The target is ribonuclease P protein component 2 from a Candidatus Woesearchaeota archaeon.

Target sequence: MAAIKALMPSQREKKRYLAFEAIAEKEFANSIMKLVVREITKFLGELGMAKAGIMIIPTQKNNQGILRIDHKHVNEVKAALTLIKEIDNQQVIVRSLGVSGILNKAQVYTR

Starting nanobody, numbered sequentially: QVQLVESGGGLVQPGRSLRLSCAASGYPDGILLMAWYRQAPGKQRELVASITRRGISIYADSVKGRFTISRDNGKNTVYLQMNSLKPEDTAVYYCNVDFGLYWGQGTQVTVSS

Computed backbone of the complex, before any changes:
């Protein structure tokens, strides 16, 4: 029997794009992505981050970001984002704006 | 500021070896993950290998057993030993730190008779 993966196109699309934003009192002078990635690493660990296939996708606004993630790990990354309480010495709320398998659709969330 | 300097690319015959290196400078924090990606014309950039600070390595299936990633944390340098090279390995190889935060300019590897 051929492997089901070879017959199912959706199983070959392994990446998801998670758009999110940070809400804080003061505007961020630089992109939040370095700090966000370091904060979620505290929850997932270095190995967890690597296995999740995390890749930063550049965005225009400093308080927004998109992460490319292996499809099996999206929920744990979303959870890690919601656990972030502070970025750049100020309190933040980090929330998901949307998830898509298509980068162009994810970029619409970060307009 | 932050610089990633790649070296070691070139033209080689099938079955031969190359060793890539990439030194990171100007990065103020410890580097969590160092990686090599590659991109062939008309294709998406794909992970080749990554290595954590503690030395845990992850490889693409297409290179397992042939390629070895390593890093020297004291020099902030990552290496890719590429053995048994095939024409399919022809691509621009990019050094990457911390999950896509910074990229090198790329080094060409061409495997051709």
């Amino acid at each position: 029997m051929a492997a089901i993966k070879a017959l199912m196109p959706s199983q070959r699309e392994k990446k998801r794009y998670l758009a999110f934003e940070a809400i804080a009192e003061k505007e961020f002078a630089n992109s939040i992505m370095k700090l966000v990635v370091r904060e979620i690493t505290k929850f997932l660990g270095e190995l967890g981050m690597a296995k999740a296939g995390i890749m930063i996708i550049p965005t225009q606004k400093n308080n927004q970001g998109i992460l490319r993630i292996d499809h099996k790990h999206v929920n744990e990354v979303k959870a890690a984002l919601t656990l972030i309480k502070e970025i750049d010495n100020q309190q933040v709320i980090v929330r998901s704006l949307g998830v898509s398998g298509i980068l162009n659709k994810a970029q619409v969330y970060t307009r | 500021q932050v610089q990633l300097v790649e070296s070691g690319g070139g033209l080689v015959q099938p079955g031969r070896s190359l060793r890539l290196s990439c030194a990171a400078s100007g990065y103020p924090d410890g580097i969590l993950l160092m990686a090599w990606y590659r991109q062939a014309p008309g294709k998406q950039r794909e992970l080749v290998a990554s290595i954590t600070r503690r030395g845990i390595s992850i490889y693409a299936d297409s290179v397992k057993g042939r390629f070895t990633i390593s890093r020297d944390n004291g020099k902030n340098t990552v290496y890719l030993q590429m053995n048994s090279l095939k024409p399919e390995d022809t691509a621009v190889y990019y050094c990457n730190v911390d999950f896509g935060l910074y990229w090198g300019q790329g080094t060409q590897v061409t495997v051709s008779s």

All structures and binding outcomes here are computed predictions, not measurements.

## Variant 1

The starting design, our first template, receives Gly30Pro, Leu32Ser, Asp98Asn and Leu101Gly. Target Arg38 hydrogen-bonds to the Gly30 backbone and forms a salt bridge with Asp98. Leu32 touches target Arg38 and Thr41, and Leu101 touches target Lys34 and Ile56.

The predicted complex seems far more loosely bound, and no reliable pose emerges. Lost charge and hydrophobic surface could both contribute.

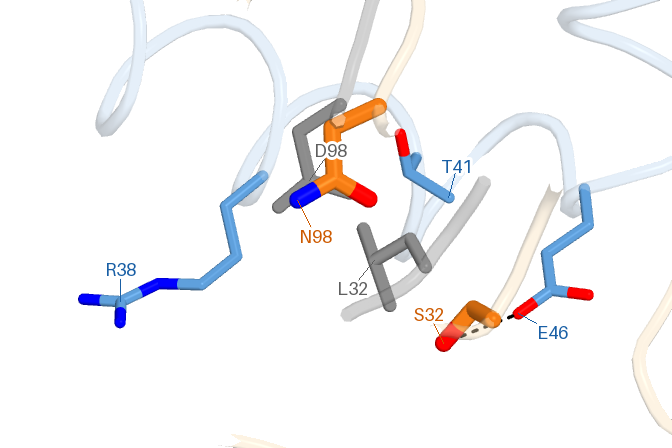
Leu32Ser and Asp98Asn near target Arg38, Thr41 and Glu46, with old side chains gray, new ones orange and target residues blue. Throughout, dashed lines are the polar contacts of just the one model drawn; the discussion ignores those that don't recur across predictions.

## Variant 2

Ile58Leu alters a CDR2 residue resting against target Ala50 and Lys51. The substitution is a predicted improvement for binding. Leucine keeps both contacts and adds target Leu47, probably because branching farther from the backbone extends its hydrophobic reach. This variant becomes the template.

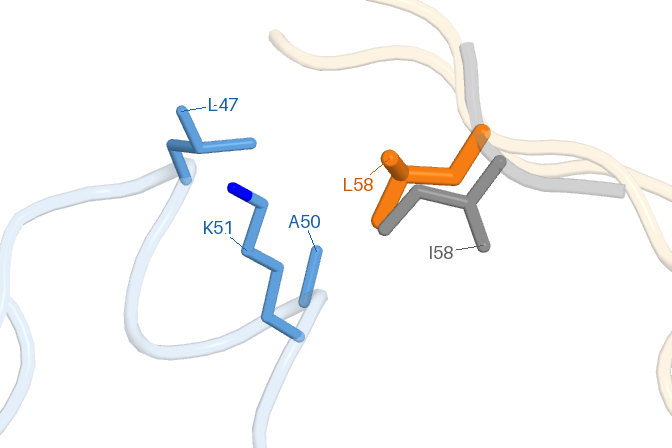
Ile58Leu beside target Leu47, Ala50 and Lys51.

## Variant 3

Gly30Trp adds a large ring in CDR1, where glycine offers only a backbone hydrogen bond to target Arg38. The computed binding verdict is unfavorable, and the template stays. Tryptophan keeps that bond and packs against Arg38, while binder Asp29 gains a salt bridge to it. These added contacts do not explain the setback.

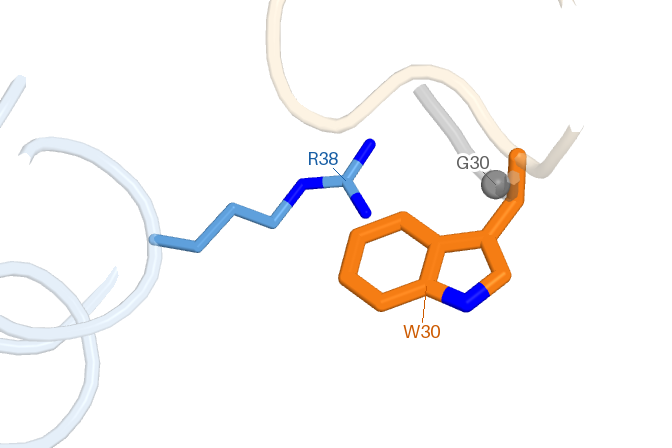
Gly30Trp beside target Arg38.

## Variant 4

Phe99Tyr adds a hydroxyl to the CDR3 ring that contacts target Val37, Met49 and Ile54, at a position whose backbone hydrogen-bonds to that of target Ile56. The modelled complex seems about as tightly bound. The pose shifts, but tyrosine preserves these interactions, suggesting that either ring suits this hydrophobic patch. The template keeps phenylalanine.

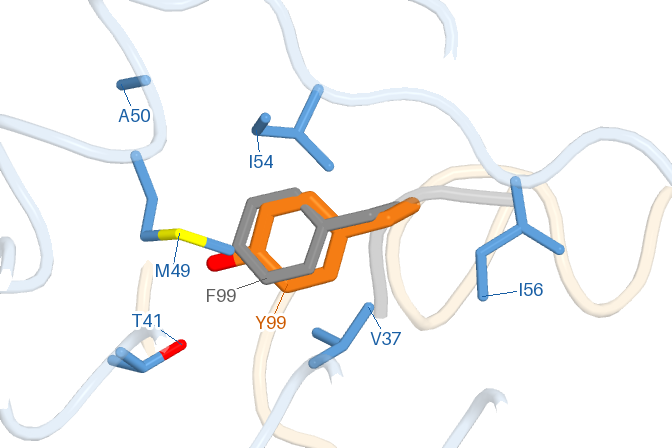
Phe99Tyr among target Val37, Met49, Ile54 and Ile56.

## Variant 5

Arg53Glu reverses a charge in CDR2. The arginine makes a salt bridge and a backbone hydrogen bond with target Glu46, but also lies near the positive target Arg38.

The substitution is a predicted setback for binding and is dropped. The pose shifts and Glu53 sits near Glu46, so in this arrangement repulsion probably replaces attraction.

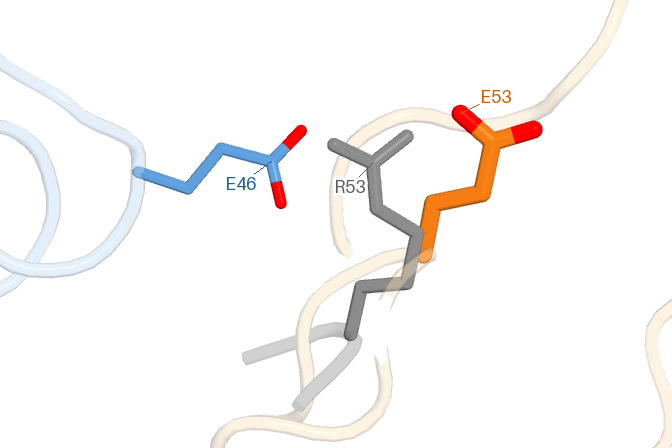
Arg53Glu beside target Glu46.

## Variant 6

Gly30Trp and Arg53Glu now come together, replacing the glycine bonded to target Arg38 and the arginine paired with target Glu46. The computed verdict is favorable, although each substitution lost ground alone.

In a shifted pose, Trp30 lies against target Lys34, Leu35 and Arg38, and its backbone hydrogen-bonds to Lys34. Glu53 grazes Arg38, and binder Asp98 forms a salt bridge with Lys34. The pair apparently favors an arrangement that gives the ring a broad seat and spares the glutamate its repulsion. Both substitutions enter the template.

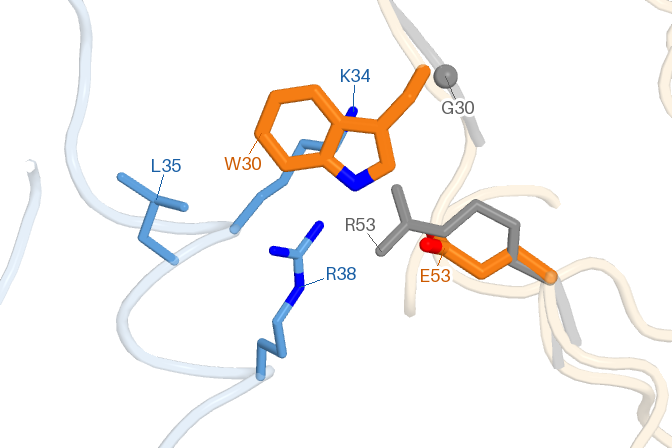
Gly30Trp and Arg53Glu near target Lys34, Leu35 and Arg38, with the old binder laid onto the new pose.

## Variant 7

Asp29Asn and Asp98Leu remove two carboxylates, each forming a salt bridge with target Lys34. The predicted complex seems far more loosely bound and has no dependable pose. Lys34 probably needs an acidic partner, though the two losses cannot be weighed separately. The template stands.

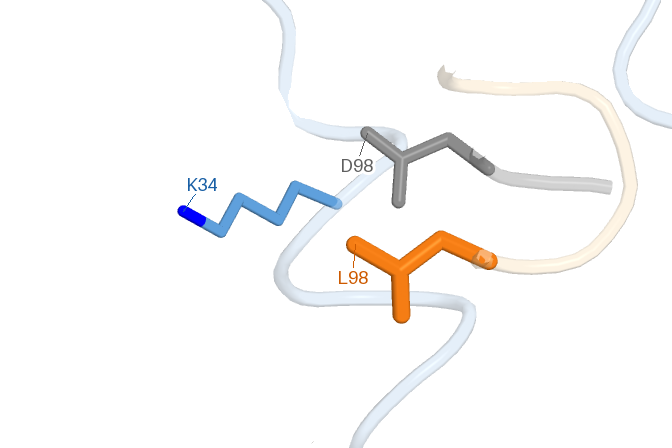
Asp98Leu beside target Lys34.

## Variant 8

Thr52Ser removes a methyl group from a CDR2 residue that leans on target Glu46. This is a predicted improvement for binding. Ser52 hydrogen-bonds to Glu46, perhaps because the smaller side chain positions its hydroxyl more freely. Binder Ile56 also reaches Glu46, and binder Leu32 reaches target Lys34. Serine is carried forward.

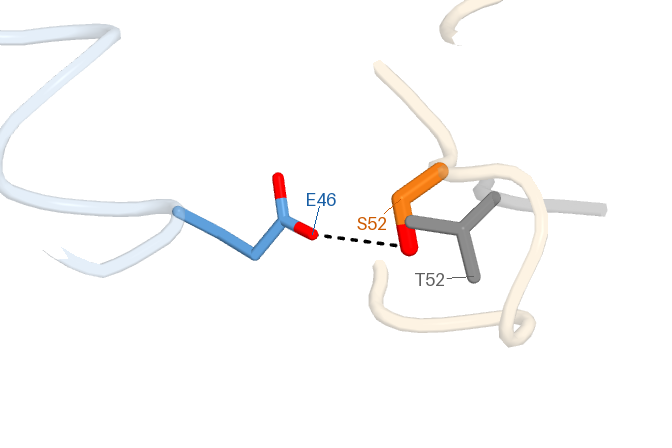
Thr52Ser beside target Glu46.

## Variant 9

Phe99Tyr returns on the updated template, where phenylalanine touches target Val37, Met49, Ile54, Met55 and Ile56. The computed binding verdict is neutral. Tyrosine loses Met55 but keeps the other contacts and the backbone bond to Ile56, so the shared ring seems to matter more than the hydroxyl. The template is unchanged.

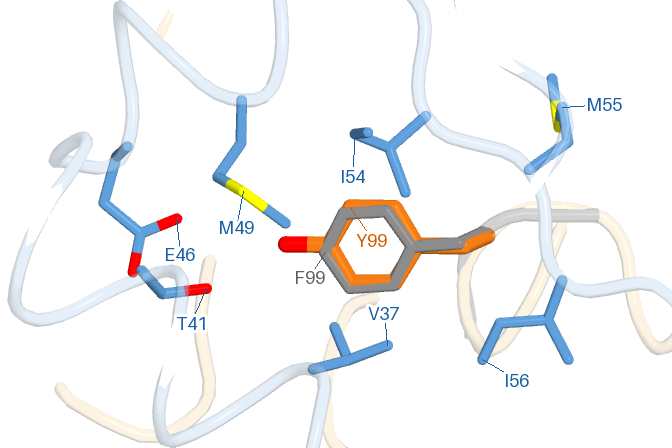
Phe99Tyr among target Val37, Met49, Ile54, Met55 and Ile56.

## Variant 10

Trp30Ile puts a branched aliphatic group in place of the ring covering target Lys34, Leu35 and Arg38. The modelled complex seems much more loosely bound, so tryptophan stays. Isoleucine retains only the backbone bond to Lys34, and binder Leu32 loses target Val37. Hydrophobicity alone appears insufficient without the ring's breadth.

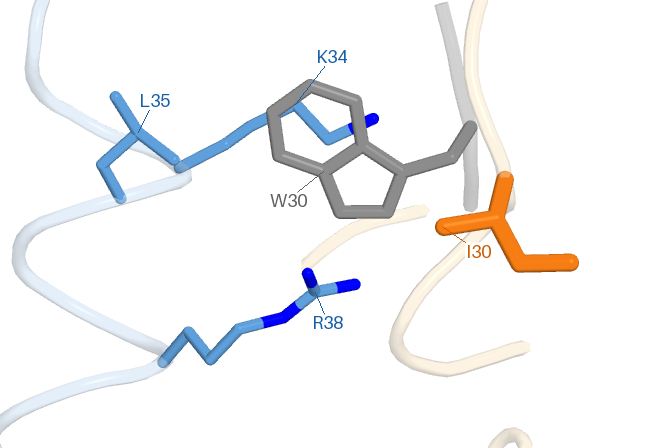
Trp30Ile near target Lys34, Leu35 and Arg38.

## Variant 11

This variant combines Asp29Ser, Glu53Tyr, Ile56His and Asp98Lys. In the template, Asp29 grazes target Lys34, Asp98 forms a salt bridge with it, Glu53 now forms one with target Arg38, and binder Ile56 touches target Glu46.

The set is a large predicted setback, yields no credible pose and is discarded. Removing three acids and adding a lysine plausibly disfavors this basic surface.

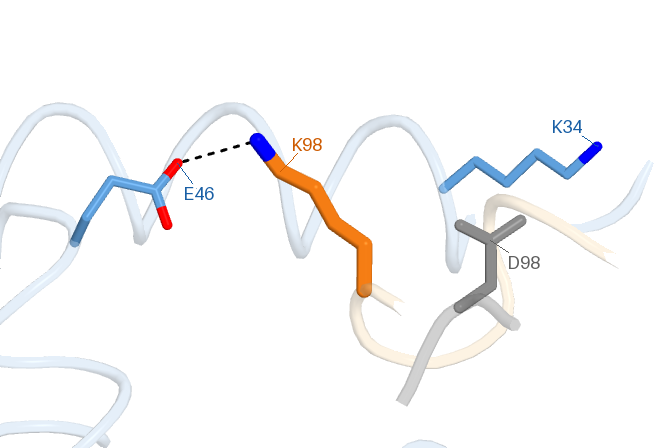
Asp98Lys near target Lys34 and Glu46.

## Variant 12

Trp30Gly restores the original residue, removing the ring from target Lys34, Leu35 and Arg38. The computed verdict is strongly unfavorable. The backbone bond to Lys34 survives, but the ring's packing disappears, as does the salt bridge between binder Glu53 and Arg38. Glycine served while position 53 was arginine, so tryptophan's value seems to depend on its partner. The template retains it.

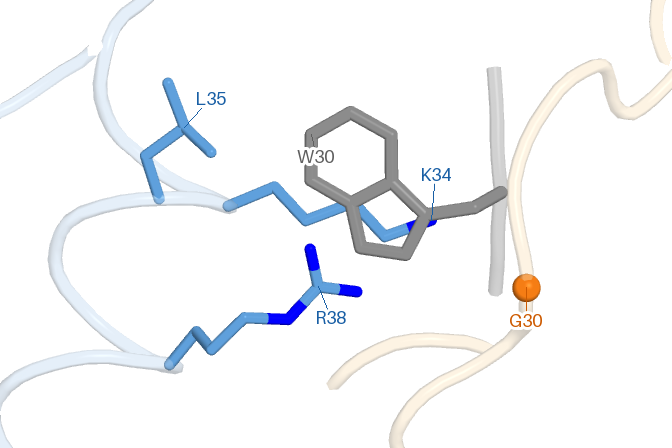
Trp30Gly near target Lys34, Leu35 and Arg38.

## Variant 13

Leu32Ala, Ser52Pro, Leu58Tyr and Asp98Gln arrive together. Leu32 contacts target Lys34, Val37 and Arg38; Ser52 and Leu58 meet target Glu46; and Asp98 pairs with Lys34.

The predicted complex seems far more loosely bound, with no trustworthy pose, and the template stands. Packing, a hydroxyl and a charge are removed at once, so the cause remains unresolved.

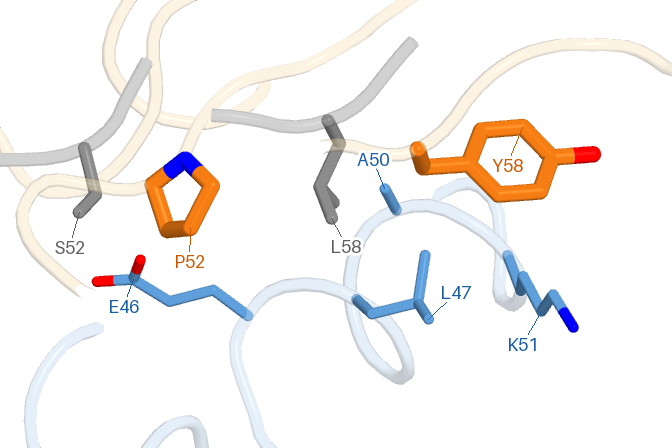
Leu58Tyr and Ser52Pro near target Glu46, Leu47, Ala50 and Lys51.

## Variant 14

Leu33Asn makes a CDR1 residue polar at a position with no persistent target contact. The change is predicted to be neutral for binding. Asparagine also stays clear of the target, which probably explains the tolerance. The template keeps leucine.

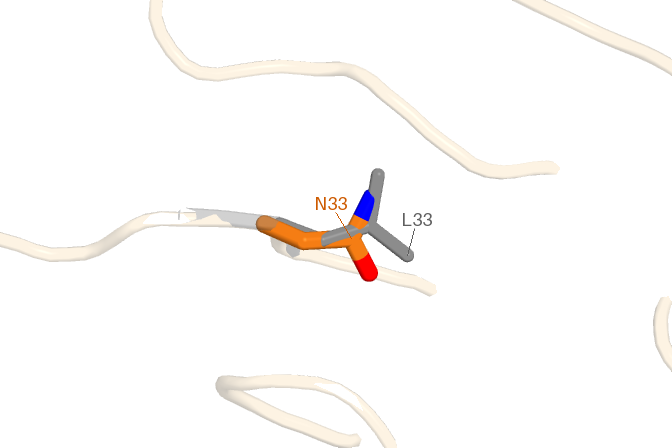
Leu33Asn, with no target residue close enough to be drawn.

## Variant 15

The substitutions are Asp29Tyr, Ser52Glu, Glu53Lys and Phe99Ser. Asp29 brushes target Lys34, Ser52 bonds to target Glu46, Glu53 pairs with target Arg38, and Phe99 covers the hydrophobic patch around target Met49.

The computed verdict is strongly unfavorable, no reliable pose is found, and none is kept. Like charges facing Glu46 and Arg38 could contribute, as could the missing ring.

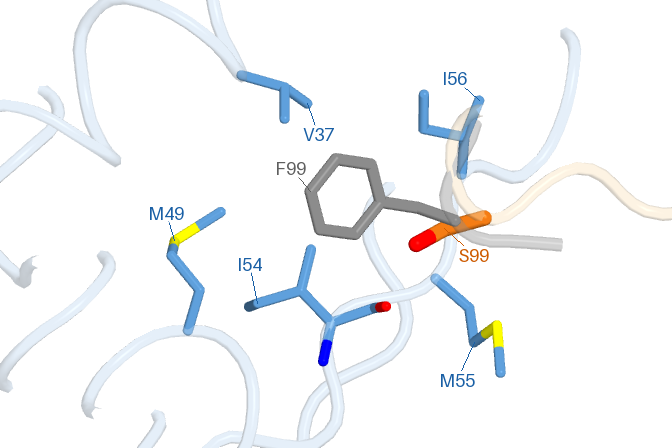
Phe99Ser near target Val37, Met49, Ile54, Met55 and Ile56, with the variant laid onto the earlier design's pose.

## Variant 16

Glu53Ile replaces the salt bridge partner of target Arg38 with a hydrophobic residue. The modelled complex seems much more loosely bound. Isoleucine only skims target Glu46, and binder Trp30 loses its packing against target Lys34 and Leu35. The glutamate apparently helps hold the arrangement in which tryptophan fits, and it stays.

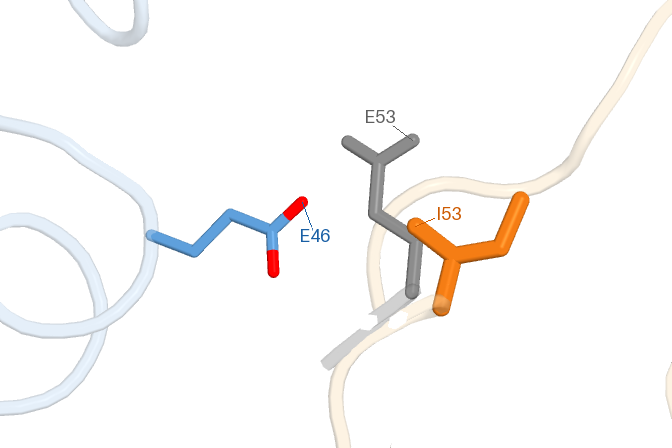
Glu53Ile near target Glu46, with the old binder laid onto the new pose.

## Variant 17

This variant combines Leu33Asn, Ser57Pro, Leu58Val and Phe99Tyr. Leu33 and Ser57 make no lasting target contact, Leu58 touches target Glu46, and Phe99 occupies the hydrophobic patch.

Together they are a predicted improvement for binding, and all are kept. Val58 contacts target Glu46, Leu47 and Ala50, Tyr99 keeps the ring's contacts except target Met55, and Asn33 and Pro57 remain off the interface. Since Leu33Asn and Phe99Tyr were neutral alone, valine's packing or a proline-stiffened CDR2 may be responsible, but neither is isolated.

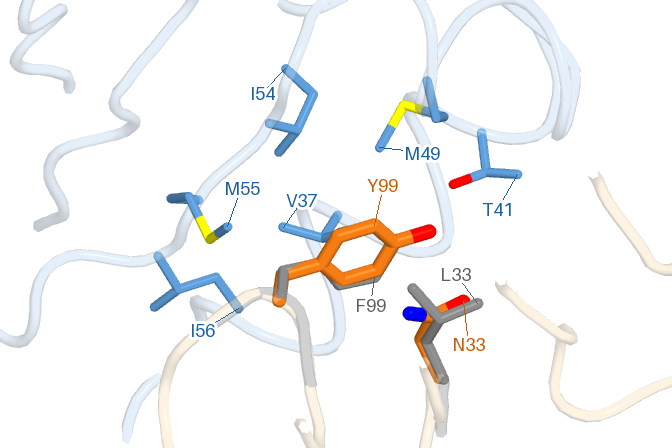
Phe99Tyr and Leu33Asn, with target Val37, Met49, Ile54, Met55 and Ile56.

## The resulting design

Variant 17 is the best overall, with a confidently modelled interface and far better predicted binding than the starting nanobody.

Final sequence: QVQLVESGGGLVQPGRSLRLSCAASGYPDWILNMAWYRQAPGKQRELVASISERGIPVYADSVKGRFTISRDNGKNTVYLQMNSLKPEDTAVYYCNVDYGLYWGQGTQVTVSS

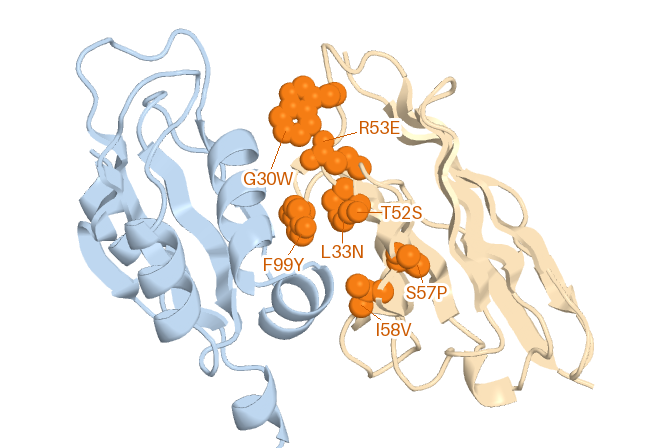
The final complex, with the target pale blue, the binder pale orange and side chains that differ from the start as orange spheres.

## What the target favors

Along the target helix bearing Lys34 and Arg38, the predictions favor acids combined with broad packing. Binder Asp29 and Asp98 pair with Lys34, Glu53 pairs with Arg38, and Trp30 and Leu32 lie against both. Trp30 and Glu53 are favored as a pair, since either introduced alone lowers predicted binding.

Near target Glu46, Leu47 and Ala50, the models prefer a small hydrogen-bond donor at binder position 52 and an aliphatic residue at 58. The target's Val37, Met49 and Ile54 patch accepts phenylalanine or tyrosine at binder position 99, whose backbone bonds to target Ile56. Binder Leu101 adds packing there, while framework Tyr37 and Trp103 rest on target Met55.

The predictions argue against shrinking Trp30 or making position 53 hydrophobic once the pair is in place. Replacing Asp98 also looks risky: every variant that does so loses a reliable pose, although none changes it alone.